# Substitutions in a minibinder against an Alcanivorax DUF1232 protein

A methionine at the start of a mostly nonpolar loop marks this site on a DUF1232 domain-containing protein from Alcanivorax. Nearby helices present a tryptophan and several arginines. All structures here were predicted, and the binding outcomes were computed from them rather than measured.

Target: MPVNPFRVEARRRAGRILRSATATRWLVQAVFNRSDRFKARLGDTFADLILLASLLRDWVTGRYRTVPWGTLLTITGALVYFLMPLDAIPDPIVALGLLDDIAVISRTLKLTRTDLDRYQQWRNVQGEAGGENNE

Starting binder, 93 residues: EPFDYRRVARRLLEKLEAGESFPDVFAEVKREVVRHPDREFGQAFKFELLDRVIDKFERNPNLSDEEVVRLGNEAFEKYLRFREAVREARAAQ

Computed backbone of the complex, before any changes:
């Protein structure tokens, strides 16, 4: 039996989310809205979370489309898994839940490192050339 | 033998969508919910709620950004209310 069946089910739902621009936009916004609350607790993982969400945002808005579908599924599944545990739980159980979230984000980064490096290189060029596109 | 967390969460969410009040629906499952690991139940509830959120946005592809945020937050408010009710029920033990 899987150690965390919610992680498996989140991955199965990622395809549905990705095929709906509205659902994808919602997921990205929900992650950004929650990530600031956890900055001090996530440390380096916070930057990693933002990187994953930024790639998906640039994908759903059409700015960066050269991402393998498998990578999109992996990233989206991780964001879904991360999204829901942490808004309303003020006790020690929240801390234990954060350890699982950090592991999910770390594994996601490992599995998608090459594509994330390509995305970051694209971002750097776009940031430098931002005035050229001027939209 | 394994407790079916997802069936309980699904039934609860179906009743809420049918217009039943949260206190009445929660009362039906309160004893079972507090007897089981909070993490497992919380995860099952999130999964079932996620399915309903995905369904909503698949059916409504032209929502504005404001509507997307509002409707998504409504779904998570149900999750937050459920978690608070569970915490209160456990504290009353």
């Amino acid at each position: 039996m899987p150690v965390n069946p919610f992680r498996v089910e989140a991955r199965r739902r990622a395809g549905r989310i990705l095929r709906s621009a509205t659902a994808t936009r919602w997921l990205v916004q929900a992650v950004f809205n929650r990530s600031d609350r956890f900055k001090a607790r996530l440390g380096d993982t916070f930057a990693d979370l933002i990187l994953l969400a930024s790639l998906l945002r640039d994908w759903v808005t059409g700015r960066y489309r050269t991402v393998p579908w498998g990578t999109l599924l992996t990233i989206t599944g991780a964001l879904v898994y991360f999204l829901m545990p942490l808004d309303a739980i003020p006790d020690p159980i929240v801390a234990l839940g954060l350890l699982d979230d950090i592991a999910v984000i770390s594994r996601t980064l490992k599995l998608t490192r090459t594509d994330l490096d390509r995305y970051q290189q694209w971002r750097n060029v776009q940031g430098e050339a931002g005035g050229e596109n001027n939209e | 033998e394994p407790f079916d967390y997802r069936r309980v969460a699904r039934r609860l969410l179906e009743k809420l969508e049918a217009g039943e009040s949260f206190p009445d629906v929660f009362a039906e499952v309160k004893r079972e919910v507090v007897r089981h690991p909070d993490r497992e139940f919380g995860q099952a509830f999130k999964f079932e709620l996620l399915d309903r959120v995905i369904d909503k946005f698949e059916r409504n592809p032209n929502l504005s950004d404001e509507e997307v945020v509002r409707l998504g937050n409504e779904a998570f408010e149900k999750y937050l209310r459920f978690r608070e009710a569970v915490r209160e029920a456990r504290a009353a033990q």

The binder made most of its contacts through helices 3 and 4. Each mutant was built on the current lead and compared with it.

## 1. F47H+R83S+R87E

The binder with F47H+R83S+R87E was predicted to badly underperform the starting design. In helix 3, F47 had packed against target F6, E9 and R13. In helix 4, R83 had touched target I89, and R87 had hydrogen-bonded to the target's A88 backbone. No reliable pose emerged, so the loss could not be assigned.

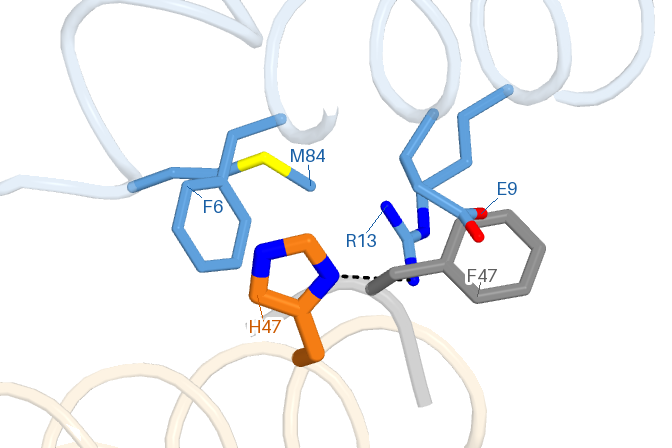
F47H beside target F6, E9, R13 and M84, with the old side chain gray, the new one orange and target residues blue. Here and below, any dashes link polar atoms that lie close in one sampled model; the description keeps to bonds found in a majority of the models.

## 2. G42L

G42L had essentially no effect on predicted binding. The helix 3 glycine had no steady contact, and leucine only grazed target A88, apparently adding little buried surface. It was not kept.

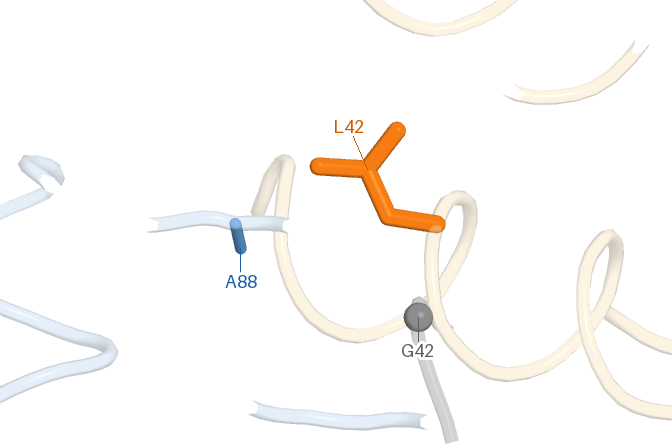
G42L near target A88.

## 3. F47L+V53P+P61V

Against the target, the F47L+V53P+P61V form performed far worse than the current lead in the model. Besides shrinking F47, it replaced V53, which lay against target W26, and loop residue P61, whose backbone bonded to target T22. The pose was uncertain. A proline inside helix 3 was a plausible culprit, since it breaks backbone hydrogen bonding.

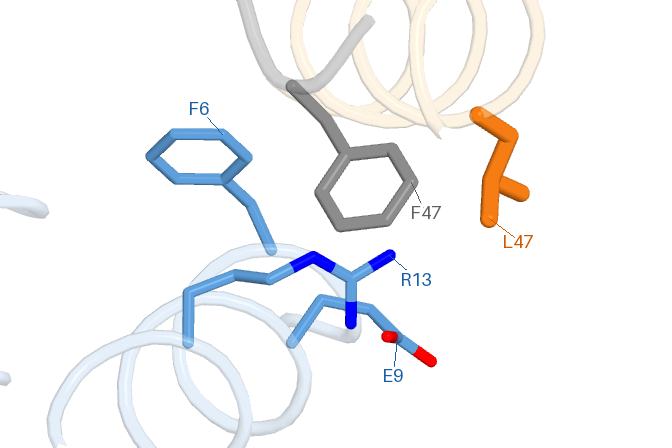
F47L overlaid on the earlier design's pose, with target F6, E9 and R13.

## 4. F47I+E58K+Y79K

The binder with F47I+E58K+Y79K fell far short of the current lead in predicted binding, with no dependable pose. Along with the F47 ring, it gave up E58's salt bridge to target R16 and Y79's packing on target M84. Lysine seemed a poor partner for either an arginine or a methionine.

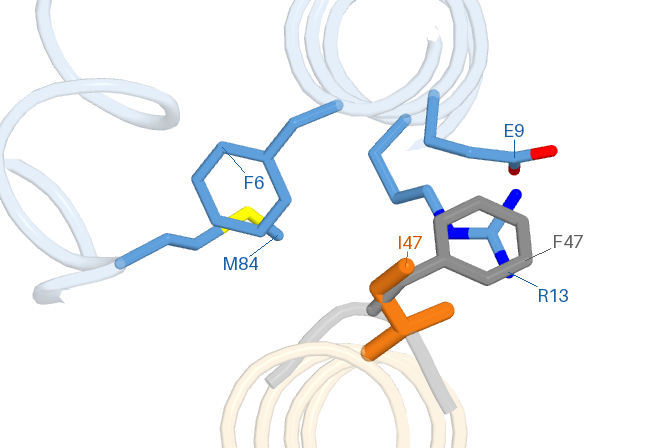
F47I with target F6, E9, R13 and M84.

## 5. F47L+P61Q+V69I

F47L+P61Q+V69I weakened predicted binding. Binder L47 still reached target F6 and E9 but missed R13, Q61 merely brushed target T22, and I69 in helix 4 kept valine's contact with target Q29. Losing a flat ring against the arginine may have mattered, though that change was not isolated.

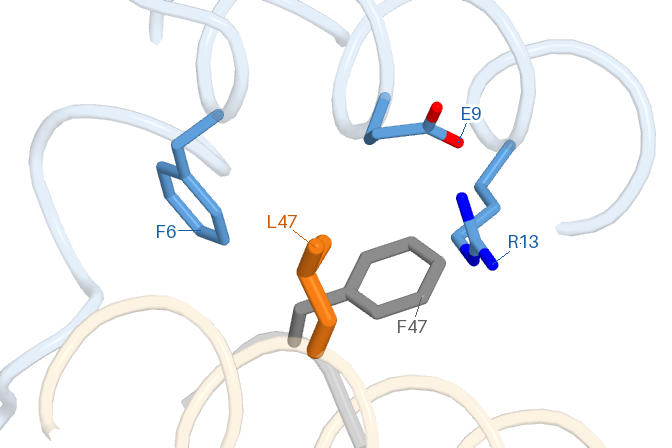
F47L against target F6, E9 and R13.

## 6. F76I

Against the target, the F76I form was predicted to perform far better than the current lead, and replaced it. In helix 4, phenylalanine had rested on target R34 and M84, whereas isoleucine met W26, R34 and L83. The smaller, branched side chain probably let the helices seat better. Consistent with that, binder L50 gained target M84 and binder D51 formed a salt bridge with target R16.

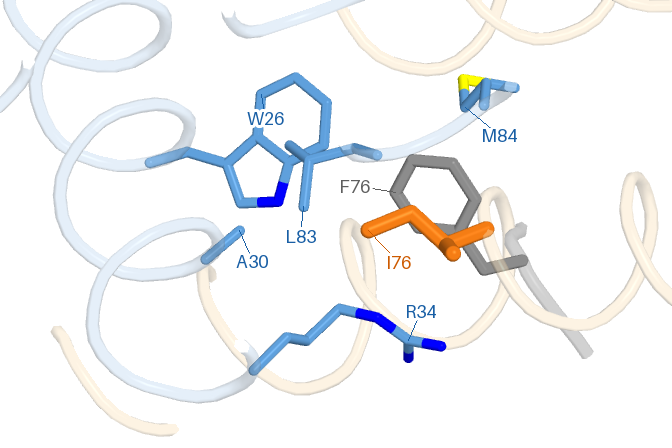
F76I among target W26, A30, R34, L83 and M84.

## 7. K46M+F47Y+F57V

The binder with K46M+F47Y+F57V trailed the current lead by a wide predicted margin, and its pose shifted. All three positions lay in helix 3. M46 lost lysine's hydrogen bond to the target's M84 backbone, while Y47 kept its packing and added a bond to the target's F6 backbone. V57 gave up phenylalanine's coverage of target T22, A23 and W26, presumably being too short.

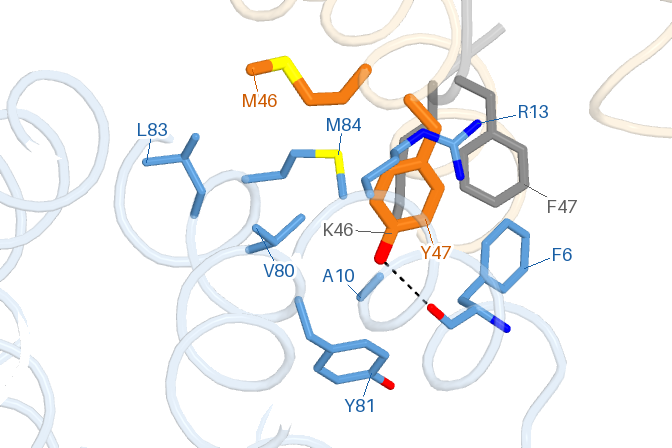
F47Y and K46M near target F6, A10, R13, L83 and M84.

## 8. G42L+I54L+Y79F

G42L+I54L+Y79F improved predicted binding and became the current lead. Binder L42 packed on target L86, which glycine had hardly reached, and L54 kept isoleucine's contacts with target R16 and I17. F79 lost tyrosine's hydrogen bond to the target's P85 backbone but spanned M84, P85 and L86. Better nonpolar coverage of the loop was a likely explanation, although no single substitution could be credited.

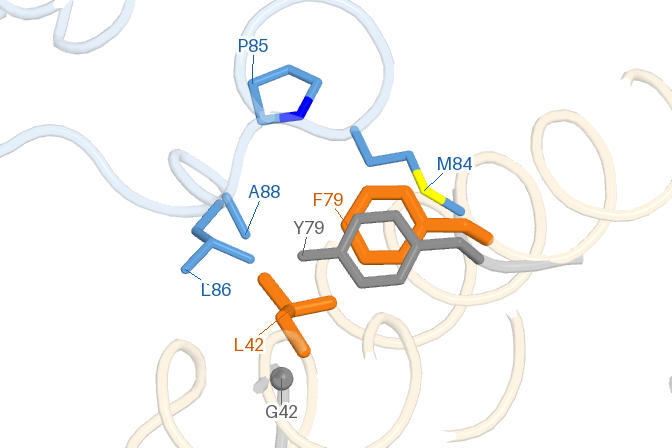
Y79F and G42L around target M84, P85, L86 and A88.

## 9. F79L

Against the target, the F79L form did much worse than the current lead in the prediction. Where the ring had covered target M84, P85 and L86, leucine only skimmed P85. Hydrophobicity alone was evidently insufficient, and the loop seemed to need a broad aromatic face.

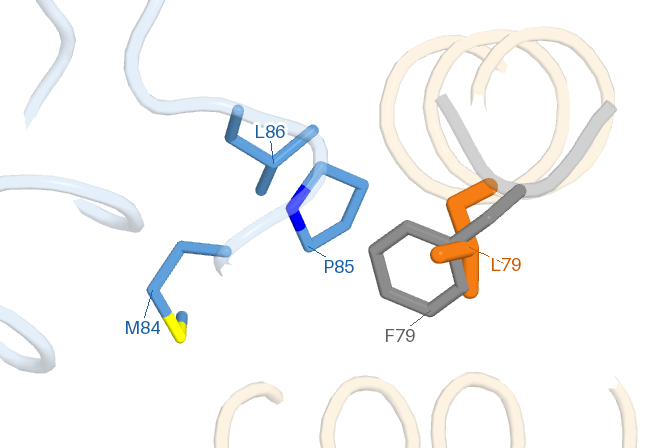
F79L beside target M84, P85 and L86.

## 10. V69F

The binder with V69F matched the current lead in predicted binding and was not kept. Valine had lightly touched target W26 and Q29, and phenylalanine packed on both plus R25. Binder F57 meanwhile lost target T22, so the gain may have been offset.

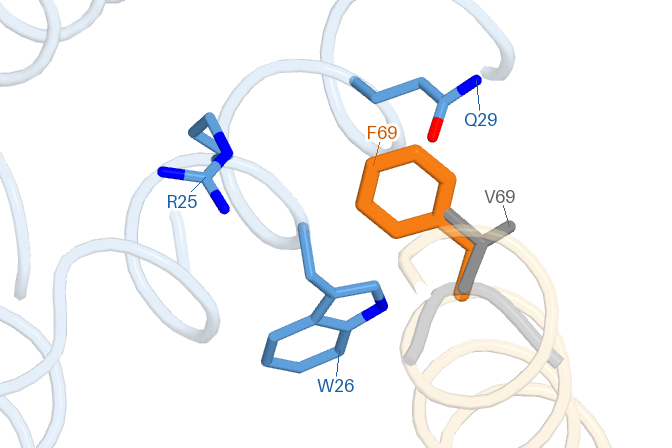
V69F with target R25, W26 and Q29.

## 11. K46Q+V69F+A85G

K46Q+V69F+A85G sharply weakened predicted binding. Binder Q46 hydrogen-bonded to the backbone of target V80 instead of M84, and binder L49 and L50 both came off M84. F69 packed as it had alone. G85 made no steady contact, like the alanine before it, but glycine could have loosened helix 4.

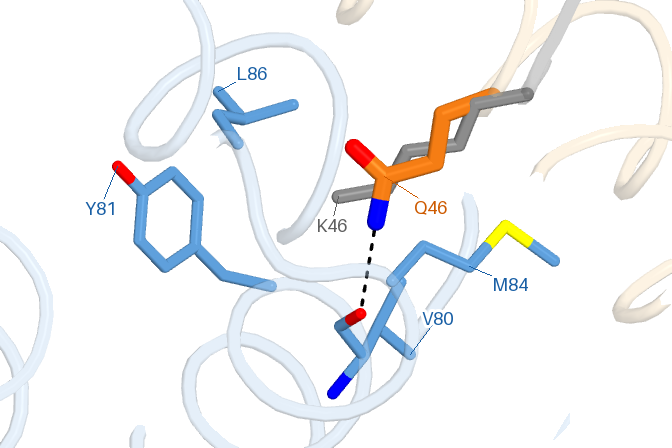
K46Q near target V80, Y81, M84 and L86.

## 12. E77D

Against the target, the E77D form was modelled on a par with the current lead and was not kept. The shorter acid in helix 4 formed a salt bridge with target R34, where glutamate had no steady partner. Such pairs often gain little when water competes for both charges.

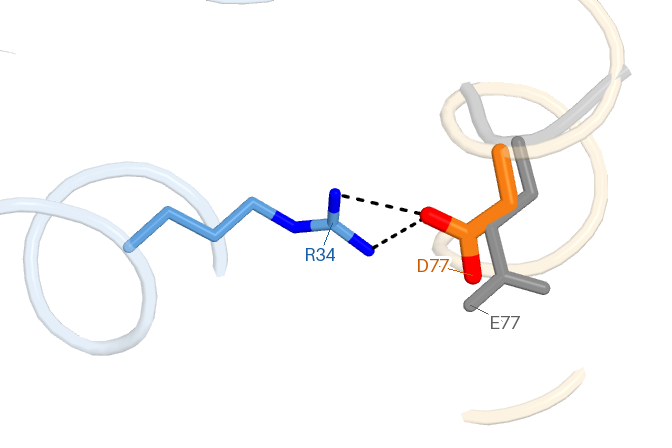
E77D with target R34.

## 13. S21P+P37N+N62D

The binder with S21P+P37N+N62D roughly equalled the current lead in predicted binding, and the lead stayed. All three positions sat in binder loops and had no steady target contact before or after, which probably explained the tolerance.

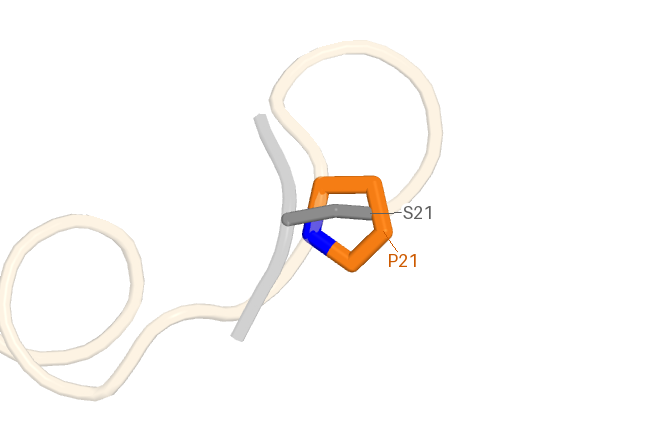
S21P, with no target residue close enough to draw.

## 14. K46Q+V53L+E77D

K46Q+V53L+E77D reduced predicted binding and shifted the pose. Binder Q46 packed on target M84 and P85 without lysine's backbone bond. L53 reached target W26, which valine no longer did in the lead, and D77 found no partner. Binder L42 and Q43 both left target L86, suggesting a looser hold on the loop.

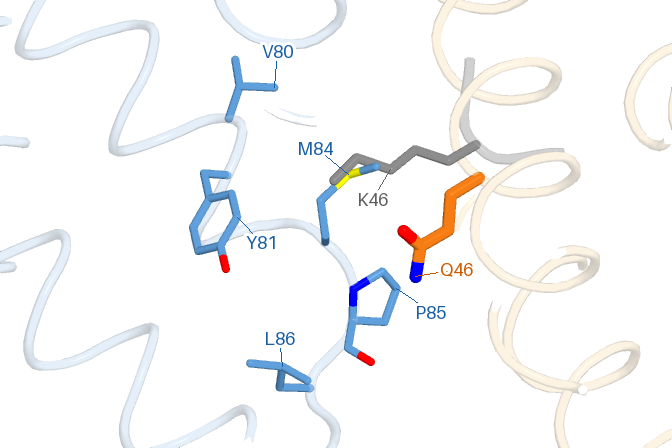
K46Q with target V80, Y81, M84, P85 and L86.

## 15. K46Q

Against the target, the K46Q form was computed to perform far worse than the current lead. Glutamine kept both the packing and the backbone hydrogen bond at target M84, so its own contacts did not explain the drop, though a few others were lost nearby. Lysine's positive charge may have mattered, as backbone carbonyls at the end of a helix favor a cation.

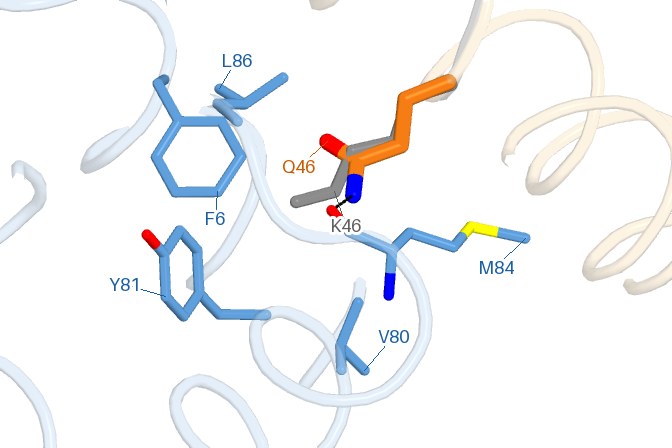
K46Q among target F6, V80, Y81, M84 and L86.

## 16. R39I+K46R+R90Y

The binder with R39I+K46R+R90Y was predicted to match the current lead and was not adopted. I39 in helix 3 kept arginine's contact with target L86 and added L98, while Y90 in helix 4 newly reached target P90. R46 packed on target M84 without the hydrogen bond. That fitted a role for positive charge, although the other substitutions could have masked a cost.

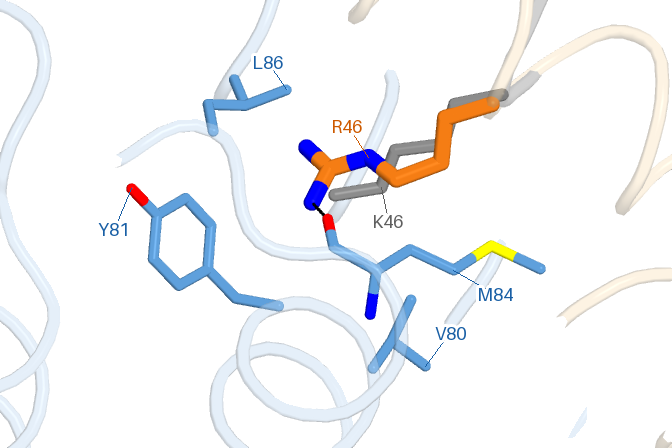
K46R near target V80, Y81, M84 and L86.

## 17. A75E

A75E greatly weakened predicted binding. The helix 4 alanine had just touched target M84, and glutamate made no steady contact. Binder L49 lost target M84 and binder F79 lost target L86, suggesting that a larger, charged side chain disturbed the nonpolar packing around the loop.

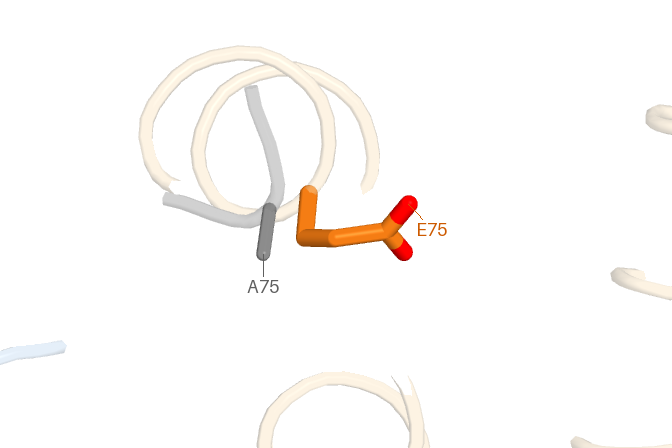
A75E, with no target residue near enough to draw.

## 18. L54D+D65E+R83Y

Against the target, the L54D+D65E+R83Y form fared far worse than the current lead in the model, and no trustworthy pose was found. Binder L54 had packed on target R16 and I17, and D65 had no steady contact. Binder R83 had bonded to the target's P85 backbone and paired with D87. Either an acid beside target I17 or the lost arginine could have been responsible.

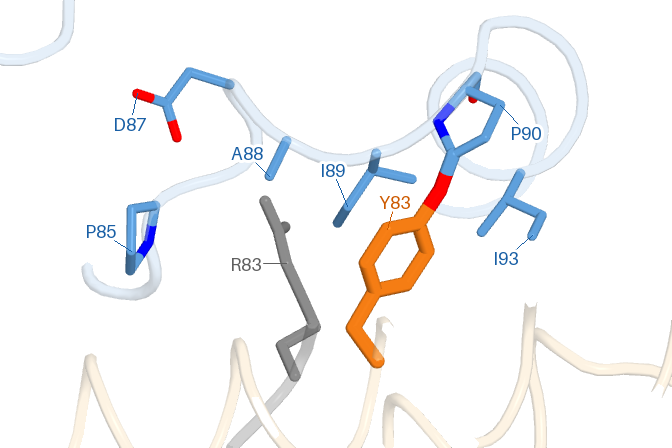
R83Y with target P85, D87, A88, I89, P90 and I93.

## What this target wants

The best design came from mutant 8 and carried G42L+I54L+F76I+Y79F. Its interface was modelled with confidence, and its predicted binding was far better than the start's.

Final binder: EPFDYRRVARRLLEKLEAGESFPDVFAEVKREVVRHPDREFLQAFKFELLDRVLDKFERNPNLSDEEVVRLGNEAIEKFLRFREAVREARAAQ

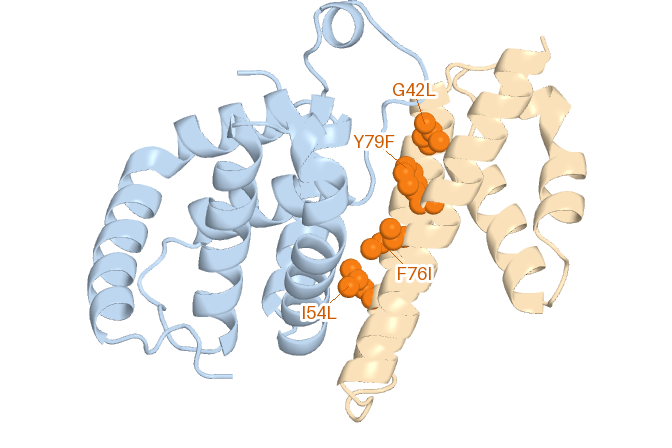
The final complex, with the target pale blue, the binder pale orange and side chains that differ from the start as orange spheres.

The predictions favored close nonpolar packing on the target's M84–L86 loop and W26. The clearest evidence came from single substitutions in the binder: isoleucine over phenylalanine at 76, an aromatic ring over leucine at 79, lysine over glutamine at 46, and alanine over glutamate at 75. Binder L42, L49 and L50 completed the packing around the loop.

With less direct support, the models favored keeping binder F47 against target R13, F57 against target W26, and a nonpolar residue at 54 against target I17. Binder acids at 51, 55 and 58 paired with target R13 or R16, and binder R83 with target D87.

Added contacts at binder positions 69 and 77 brought no predicted gain, and neither did changes to distant loops. The predictions argued against shrinking the interface rings at 47, 57 and 79, removing the positive charge at 46, putting proline inside helix 3, or introducing charge at 54, 75 or 79.